Mutating an antibody Fv against a deazaflavin-dependent oxidoreductase

An aspartate in a surface loop offers a binding partner both a negative charge and a backbone open to hydrogen bonding. It belongs to the target, a deazaflavin-dependent oxidoreductase of the nitroreductase family from the Terrabacteria group. All structures and binding changes described here are computed predictions, not observations.

Target sequence: MPVIELTTIGRKSGQERAVLLTSPLQEGDTLVVVASRGGDDHHPAWYLNLVQNPQVGVVLKGQPKQQMTARVATSAERERMWPTVTATYKGYAGYQSKTDREIPLVLLEPIS

Starting Fv: VH: EVQLVESGGGLVKPGGSLRLSCAASGFTFSSSDMHWVRQAPGKGLEWVSSISKAGAITYYADSVKGRFTISRDNSGNSLFLQMNSLRVEDTAVYYCARTVVTESDGRTRRYIDNWGQGTLVTVSS VL: QSVLTQTPSASGTPGQRVTISCSGSRSLIGGPRVYWFQQFPGAAPQLLIYRGDERPSGVPARFSGSKSDTSASLAISGLRSEDEAHYYCAAGEGLGKVLVFGGGTKVTVL

Predicted complex (target, then binder):
């Protein structure tokens, strides 16, 4: 499961904010990340930031920072991907059980 | 106003089949998970089946697995329950119900609200 | 084997406080999807409490809920004759897509 450094633009400050995330699922060059915040009822700040500004920076181990476009998975995409995400890392099912917030999946797509 | 109207109930012999429908109006049907809940005469509520809002994921009580199939038509605002291999213990009023999702100040709540009036299924030999 | 166990009956006189209990596993009751429904004879159930302790708009404040990790309670203060009904606890797993109901409690007003 790759670890990435995701850089978003702070929705209030306008400044870059970085966070380390794991990607439990990849589809081609697209990285899927989970806005779980440990099952908290509130979305993580990085999720709120990328909803406002979908242009994000991504660092994979051994690679330079690249720009990607973030997109929230549609309902149909989430329903399709969630079983694989939770089969890979059961902790995500535990986080989902703690909250009524449907924990979003975010697709980090290459800029073509 | 939100309305859920069940239909398709009736009298059927053991081993028979029925198809229940639930017509939805007054809300965005495709945004709600939907449920079938039944109540045998003089008995409590029993969850039967649920379907996700996009229709991709279905859930069944152990007592109906392999015999009942839940489905939905989001363009037609309809929920269905195909009931095969019916047994006397399936005799009940069948309700459809929805999950309401509300969001306020970054906080989500989920609750089961708006139930239909129910449709009676009688399985009798 | 998901089970919610309710007290089967409760009674009181007008003005009294009646408490109904519901027990279940931590995976059912310990999460946010804990509900109480009121059902009058011949009618569909109606939501009284969600999240274990929250009231929807229009539900009188004399109905209150509380819960621990394995137990939920519904209290009816200032009992009225119109409160005579069946009361069901319920819990939801997996964003409430799998529901479990308790056996119900008949509340009688004497």
């Amino acid at each position: 499961m790759p670890v990435i450094e995701l850089t978003t633009i702070g929705r209030k400050s306008g400044q870059e904010r970085a966070v380390l995330l794991t990607s439990p699922l990849q589809e081609g060059d697209t990285l899927v990340v989970v806005a779980s915040r440990g099952g908290d009822d509130h979305h993580p700040a990085w999720y709120l930031n990328l909803v406002q500004n979908p242009q994000v920076g991504v660092v994979l181990k051994g690679q330079p920072k690249q720009q990607m476009t973030a997109r929230v998975a549609t309902s149909a995409e989430r329903e399709r991907m969630w079983p694989t995400v939770t089969a890979t890392y059961k902790g995500y099912a535990g986080y989902q059980s703690k909250t009524d917030r449907e924990i979003p999946l975010v697709l980090l797509e290459p800029i073509s | 106003e939100v309305q859920l109207v069940e239909s398709g109930g009736g009298l059927v012999k053991p081993g028979g089949s029925l198809r229940l429908s639930c017509a939805a109006s007054g809300f965005t049907f495709s945004s709600s998970d939907m449920h079938w809940v039944r109540q045998a005469p003089g008995k409590g509520l029993e969850w039967v089946s649920s379907i996700s809002k996009a229709g991709a994921i279905t859930y069944y009580a152990d007592s109906v697995k392999g015999r009942f199939t839940i489905s939905r038509d989001n363009s037609g605002n309809s929920l269905f329950l195909q009931m095969n291999s019916l047994r006397v213990e399936d005799t009940a009023v069948y309700y459809c119900a929805r999950t309401v999702v509300t969001e306020s100040d970054g906080r989500t709540r989920r609750y089961i609200d708006n139930w239909g009036q129910g449709t009676l299924v009688t399985v009798s030999s | 084997q998901s089970v919610l166990t309710q007290t089967p009956s409760a009674s009181g006189t007008p003005g009294q406080r009646v408490t109904i209990s519901c027990s279940g596993s931590r995976s059912l009751i310990g999460g946010p999807r804990v509900y109480w429904f009121q059902q009058f004879p011949g009618a569909a159930p109606q939501l009284l409490i969600y999240r274990g302790d929250e009231r929807p708009s229009g539900v009188p404040a004399r109905f209150s809920g509380s819960k621990s990790d394995t137990s939920a309670s519904l209290a009816i203060s200032g009992l009225r004759s119109e409160d005579e009904a069946h009361y069901y606890c319920a819990a939801g797993e997996g964003l409430g897509k799998v529901l479990v109901f308790g056996g119900g409690t008949k509340v009688t007003v004497l």

Residues are numbered sequentially along each chain, and binder residues are marked heavy or light. The aspartate is target D100, which lies against CDR-H3 and the light chain, while CDR-H2 meets a target helix at E79. Each trial mutates the template, the best design so far, and is compared with it.

1. Under light R33H, predicted affinity falls steeply. In the template, this CDR-L1 arginine forms a salt bridge with target D100 and hydrogen bonds to the backbone of target S97 and T99. The variant has no reliably modelled complex. Histidine, shorter and mostly uncharged, probably cannot do both jobs, and the arginine stays.

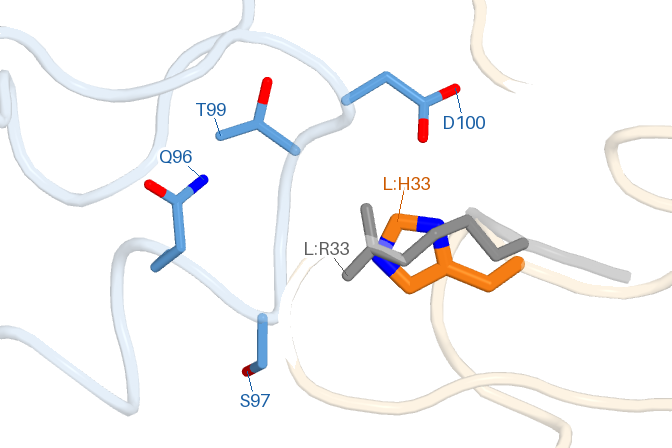
Light R33H beside target Q96, S97, T99 and D100, with the old side chain gray, the new one orange and target residues blue. Dashes in these pictures mark polar contacts in a single prediction; the text goes by what most predictions agree on, which may be fewer bonds.

2. Light P32N greatly weakens predicted affinity. The CDR-L1 proline rests against target K98 and T99, whereas the asparagine variant cannot be placed with confidence. Losing the ring may remove both a snug surface and a restraint on the loop that carries light R33. The template is unchanged.

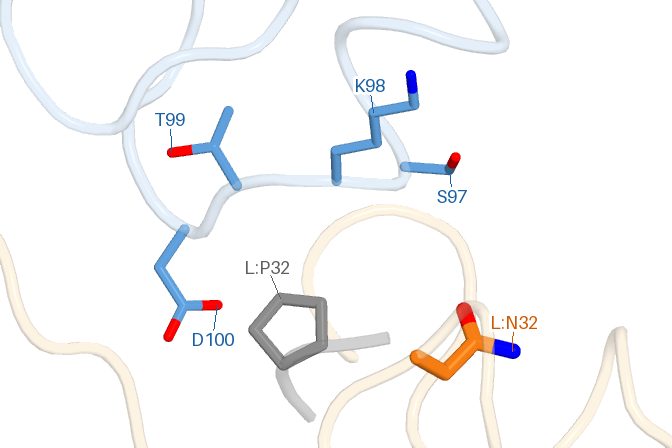
Light P32N, laid onto the earlier design's pose, with target S97, K98, T99 and D100.

3. With heavy G106Q in place, the binder is expected to bind about as well as before. This CDR-H3 glycine only grazes target D41 and H42, and glutamine adds just a glancing touch on target L48. The position seems peripheral, and the mutation is not kept.

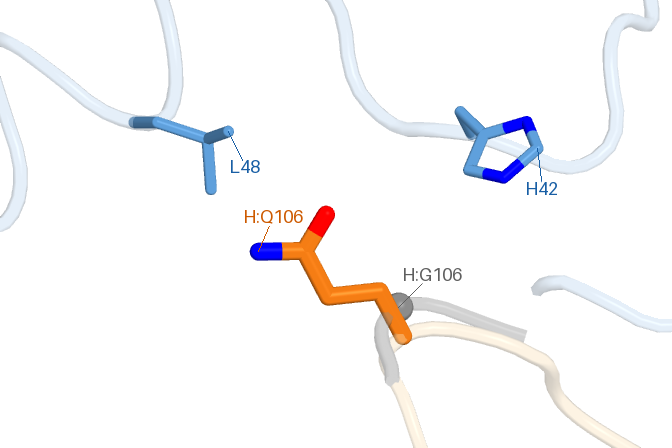
Heavy G106Q near target H42 and L48.

4. If the binder undergoes heavy R110H, its complex is predicted to form far less readily. This CDR-H3 arginine lies against target D100, hydrogen bonding to it through its own backbone and also bonding to the aspartate's backbone. The variant's position is uncertain, but histidine may lack the reach or charge suited to this acidic spot. Arginine remains.

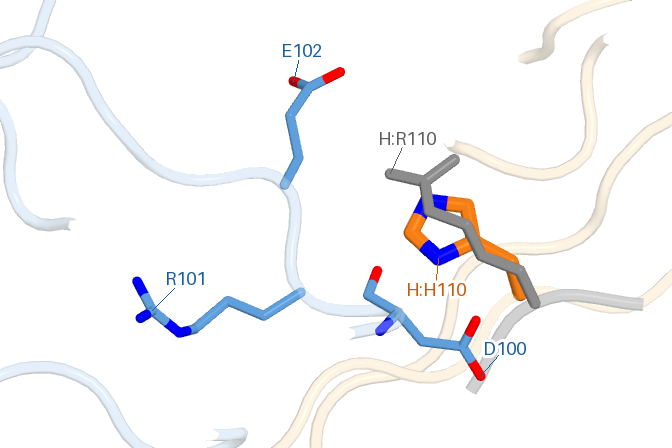
Heavy R110H with target D100, R101 and E102.

5. Bearing light R33T, the binder binds less strongly in the model. No trustworthy arrangement replaces the arginine's bonds to target S97, T99 and D100. Threonine can hydrogen bond, but it is short and neutral, so polarity alone appears insufficient. The mutation is discarded.

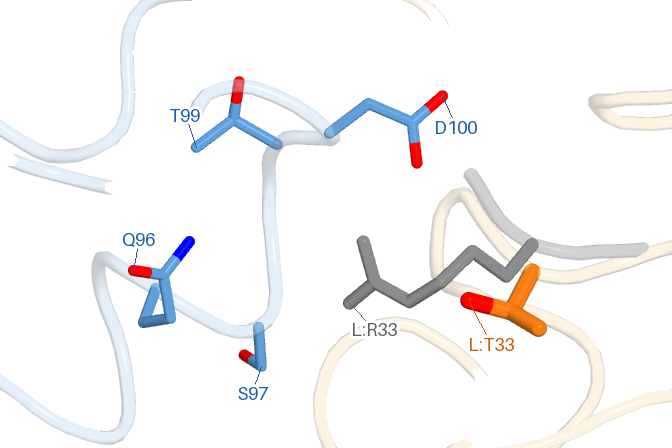
Light R33T with target Q96, S97, T99 and D100.

6. Under heavy R110N, computed affinity drops sharply. The arginine's contacts with target D100 give way to a complex too uncertain to interpret. Asparagine, like histidine, offers polar groups without arginine's length or dependable charge, suggesting that one or both matter. The template stands.

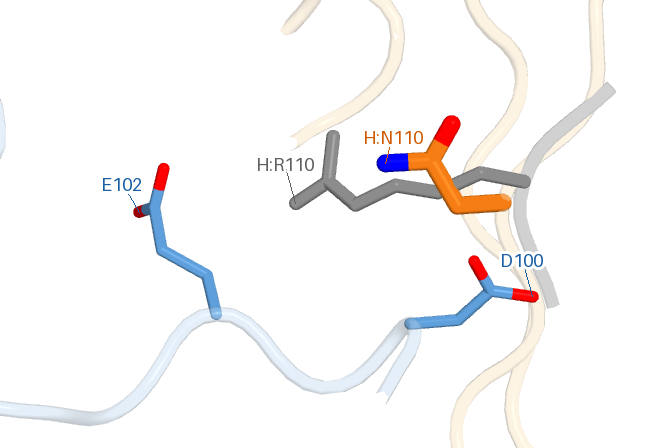
Heavy R110N with target D100 and E102.

7. Light P32A weakens predicted affinity. The proline's fit against target K98 and T99 is again replaced by an ill-defined binding mode. Since a small nonpolar residue and a polar one both fall short, the ring's shape or rigidity is probably what counts. Proline is retained.

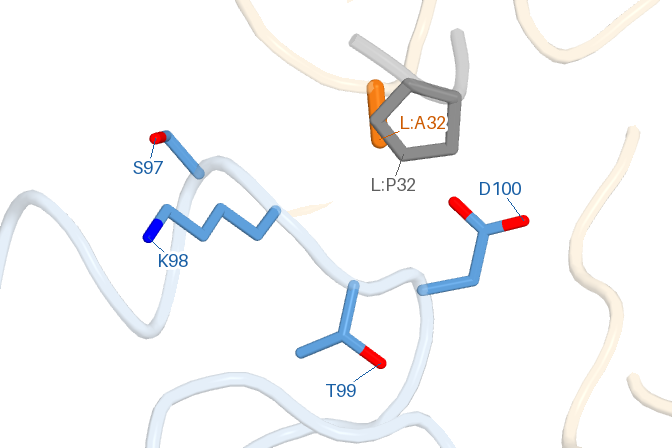
Light P32A with target S97, K98, T99 and D100.

8. With heavy R109P in place, the binder is expected to bind worse. This CDR-H3 arginine only brushes target D100, and the variant has no dependable placement, so contacts explain little. Proline might distort the backbone between heavy T108 and R110, which both touch D100, or a nearby positive charge may be missed. The mutation is dropped.

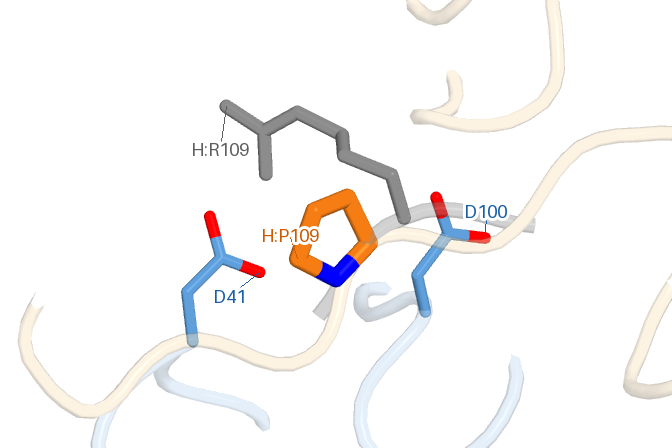
Heavy R109P near target D41 and D100.

9. If the binder undergoes light R51V, the complex is predicted to form much less readily. The CDR-L2 arginine makes salt bridges with target D41 and D100, linking separate loops. The variant's orientation is unresolved, but a short, nonpolar valine could pair with neither carboxylate, a likely reason for the loss. Arginine stays.

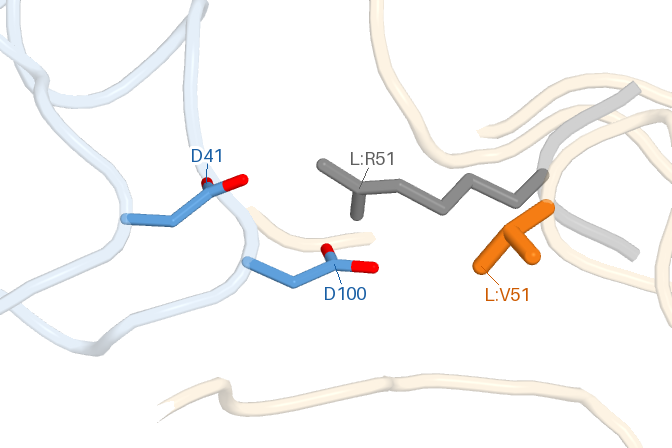
Light R51V with target D41 and D100.

10. Bearing light L95F, the binder is predicted to bind more strongly. In CDR-L3, leucine contacts target Q96 and E102; phenylalanine keeps these and also reaches target D100 and R101. The broad ring presumably covers the loop more fully, outweighing the loss of the hydrogen bond from heavy R110 to the D100 backbone. This variant becomes the template.

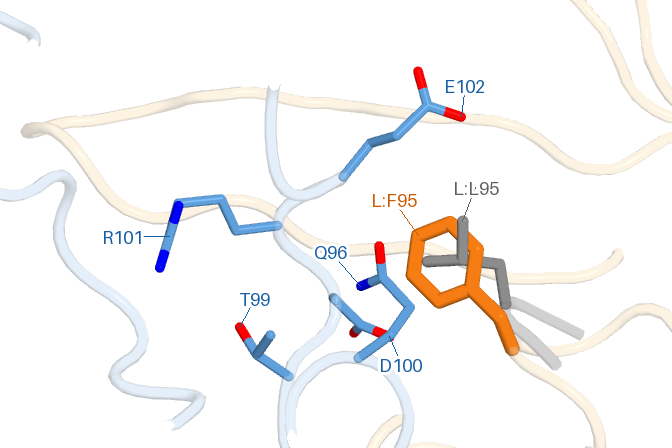
Light L95F with target Q96, T99, D100, R101 and E102.

11. Under light R33H, now alongside light F95, predicted affinity again plunges. The arginine still bonds to target S97, T99 and D100 in the template, and the histidine variant again lacks a credible placement. Extra packing in CDR-L3 apparently cannot replace that polar network, so arginine is kept.

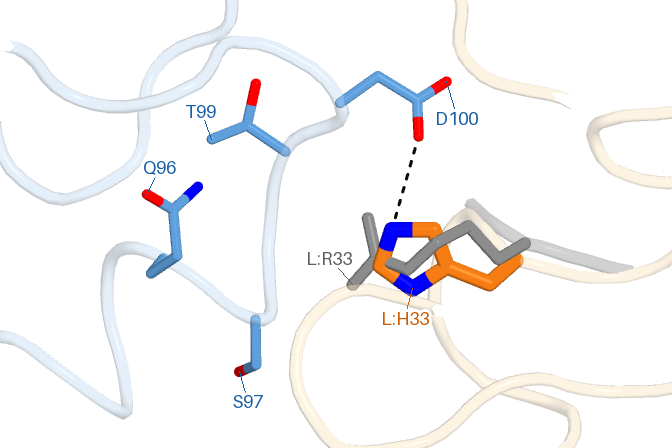
Light R33H with target Q96, S97, T99 and D100.

12. Light R51K lowers computed affinity. Lysine preserves the charge but loses the salt bridges to target D41 and D100, merely skimming D41. Heavy R110 regains its bond to the D100 backbone, yet this does not compensate. Spanning both aspartates seems to need arginine's longer reach and forked guanidinium group. The template is unchanged.

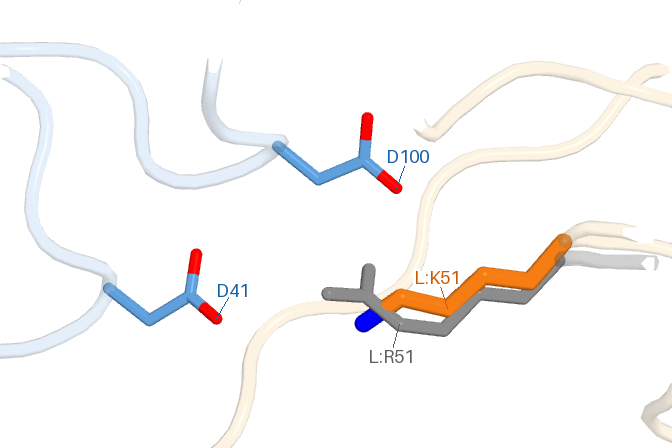
Light R51K with target D41 and D100.

13. With light F95Y in place, the binder is expected to bind less well. Tyrosine still touches target Q96 and E102 but gives up phenylalanine's contacts with target D100 and R101. The added hydroxyl may be awkward to accommodate, shifting the ring away. Phenylalanine remains.

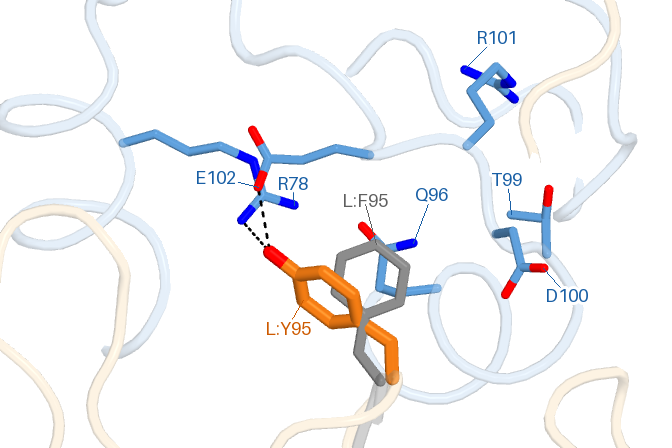
Light F95Y with target R78, Q96, T99, D100, R101 and E102.

14. If the binder undergoes heavy A56L, the complex is predicted to form more readily. This CDR-H2 alanine touches target E79 and hydrogen bonds to it through the backbone. Leucine preserves both interactions and extends to target A76 and R80, while heavy K53 gains contact with target S75. The larger side chain probably covers more of the helix, and the mutation joins the template.

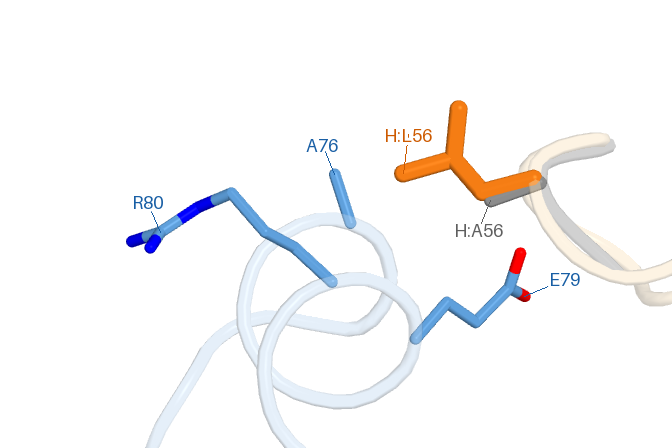
Heavy A56L with target A76, E79 and R80.

15. Bearing heavy S52L, the binder binds more strongly in the model. The CDR-H2 serine touches and hydrogen bonds to target E79; leucine keeps only the packing. Heavy I57, however, gains a backbone hydrogen bond to E79, while light F95 loses touch with target R101. The loop may settle around the glutamate so that its backbone takes over the hydroxyl's role. The mutation is carried forward.

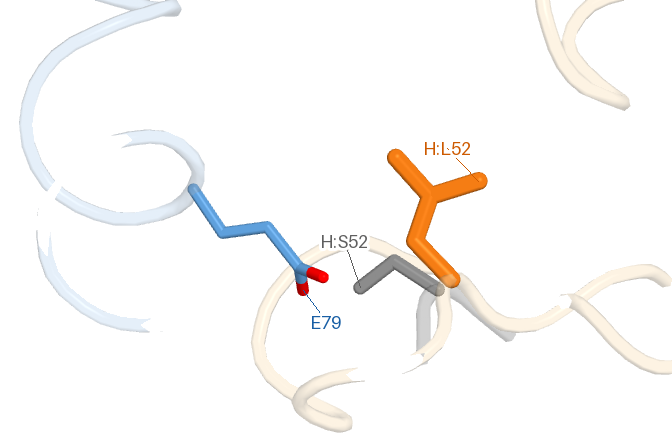
Heavy S52L with target E79.

16. Under heavy R110N, predicted affinity falls far below that of the current template. Here asparagine keeps the arginine's packing and backbone hydrogen bond with target D100, so these contacts do not explain the loss. Longer-range attraction to the acidic loop, or support for the shape of CDR-H3, may be missing. Arginine is retained.

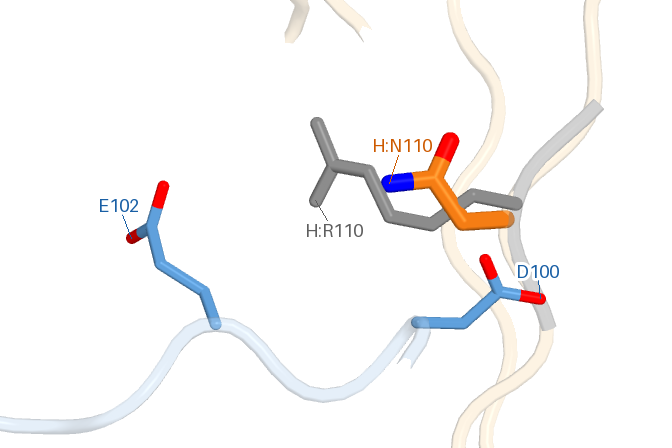
Heavy R110N with target D100 and E102.

The best design overall carries heavy S52L+A56L and light L95F. It is predicted to bind far better than the starting Fv, and its interface is modelled with confidence.

Final Fv: VH: EVQLVESGGGLVKPGGSLRLSCAASGFTFSSSDMHWVRQAPGKGLEWVSSILKAGLITYYADSVKGRFTISRDNSGNSLFLQMNSLRVEDTAVYYCARTVVTESDGRTRRYIDNWGQGTLVTVSS VL: QSVLTQTPSASGTPGQRVTISCSGSRSLIGGPRVYWFQQFPGAAPQLLIYRGDERPSGVPARFSGSKSDTSASLAISGLRSEDEAHYYCAAGEGFGKVLVFGGGTKVTVL

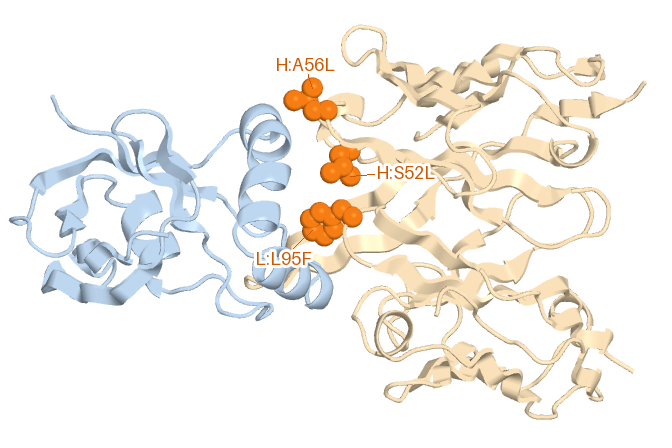
The whole final complex, with the target pale blue, the binder pale orange and side chains that differ from the start as orange spheres.

Around target D100 and D41, the predictions favor arginines: light R33 to pair with D100 and the neighboring backbone, light R51 to span both aspartates, and heavy R110 alongside D100. They also favor proline at light 32, against target K98 and T99, and phenylalanine at light 95, against target Q96, D100 and E102.

At the target helix, they favor leucines at heavy 52 and 56, with the backbone of heavy 53 to 57 hydrogen bonding to target E79. Heavy K53 adds a salt bridge to target E102, though it is never varied.

The changes to avoid, by these predictions, are shortening or neutralizing those arginines, even with lysine at light 51, along with removing the light 32 proline, introducing proline at heavy 109 and adding a hydroxyl to the light 95 ring. This target appears to want long, positive side chains at its aspartates and well-fitted nonpolar ones on the surrounding surface.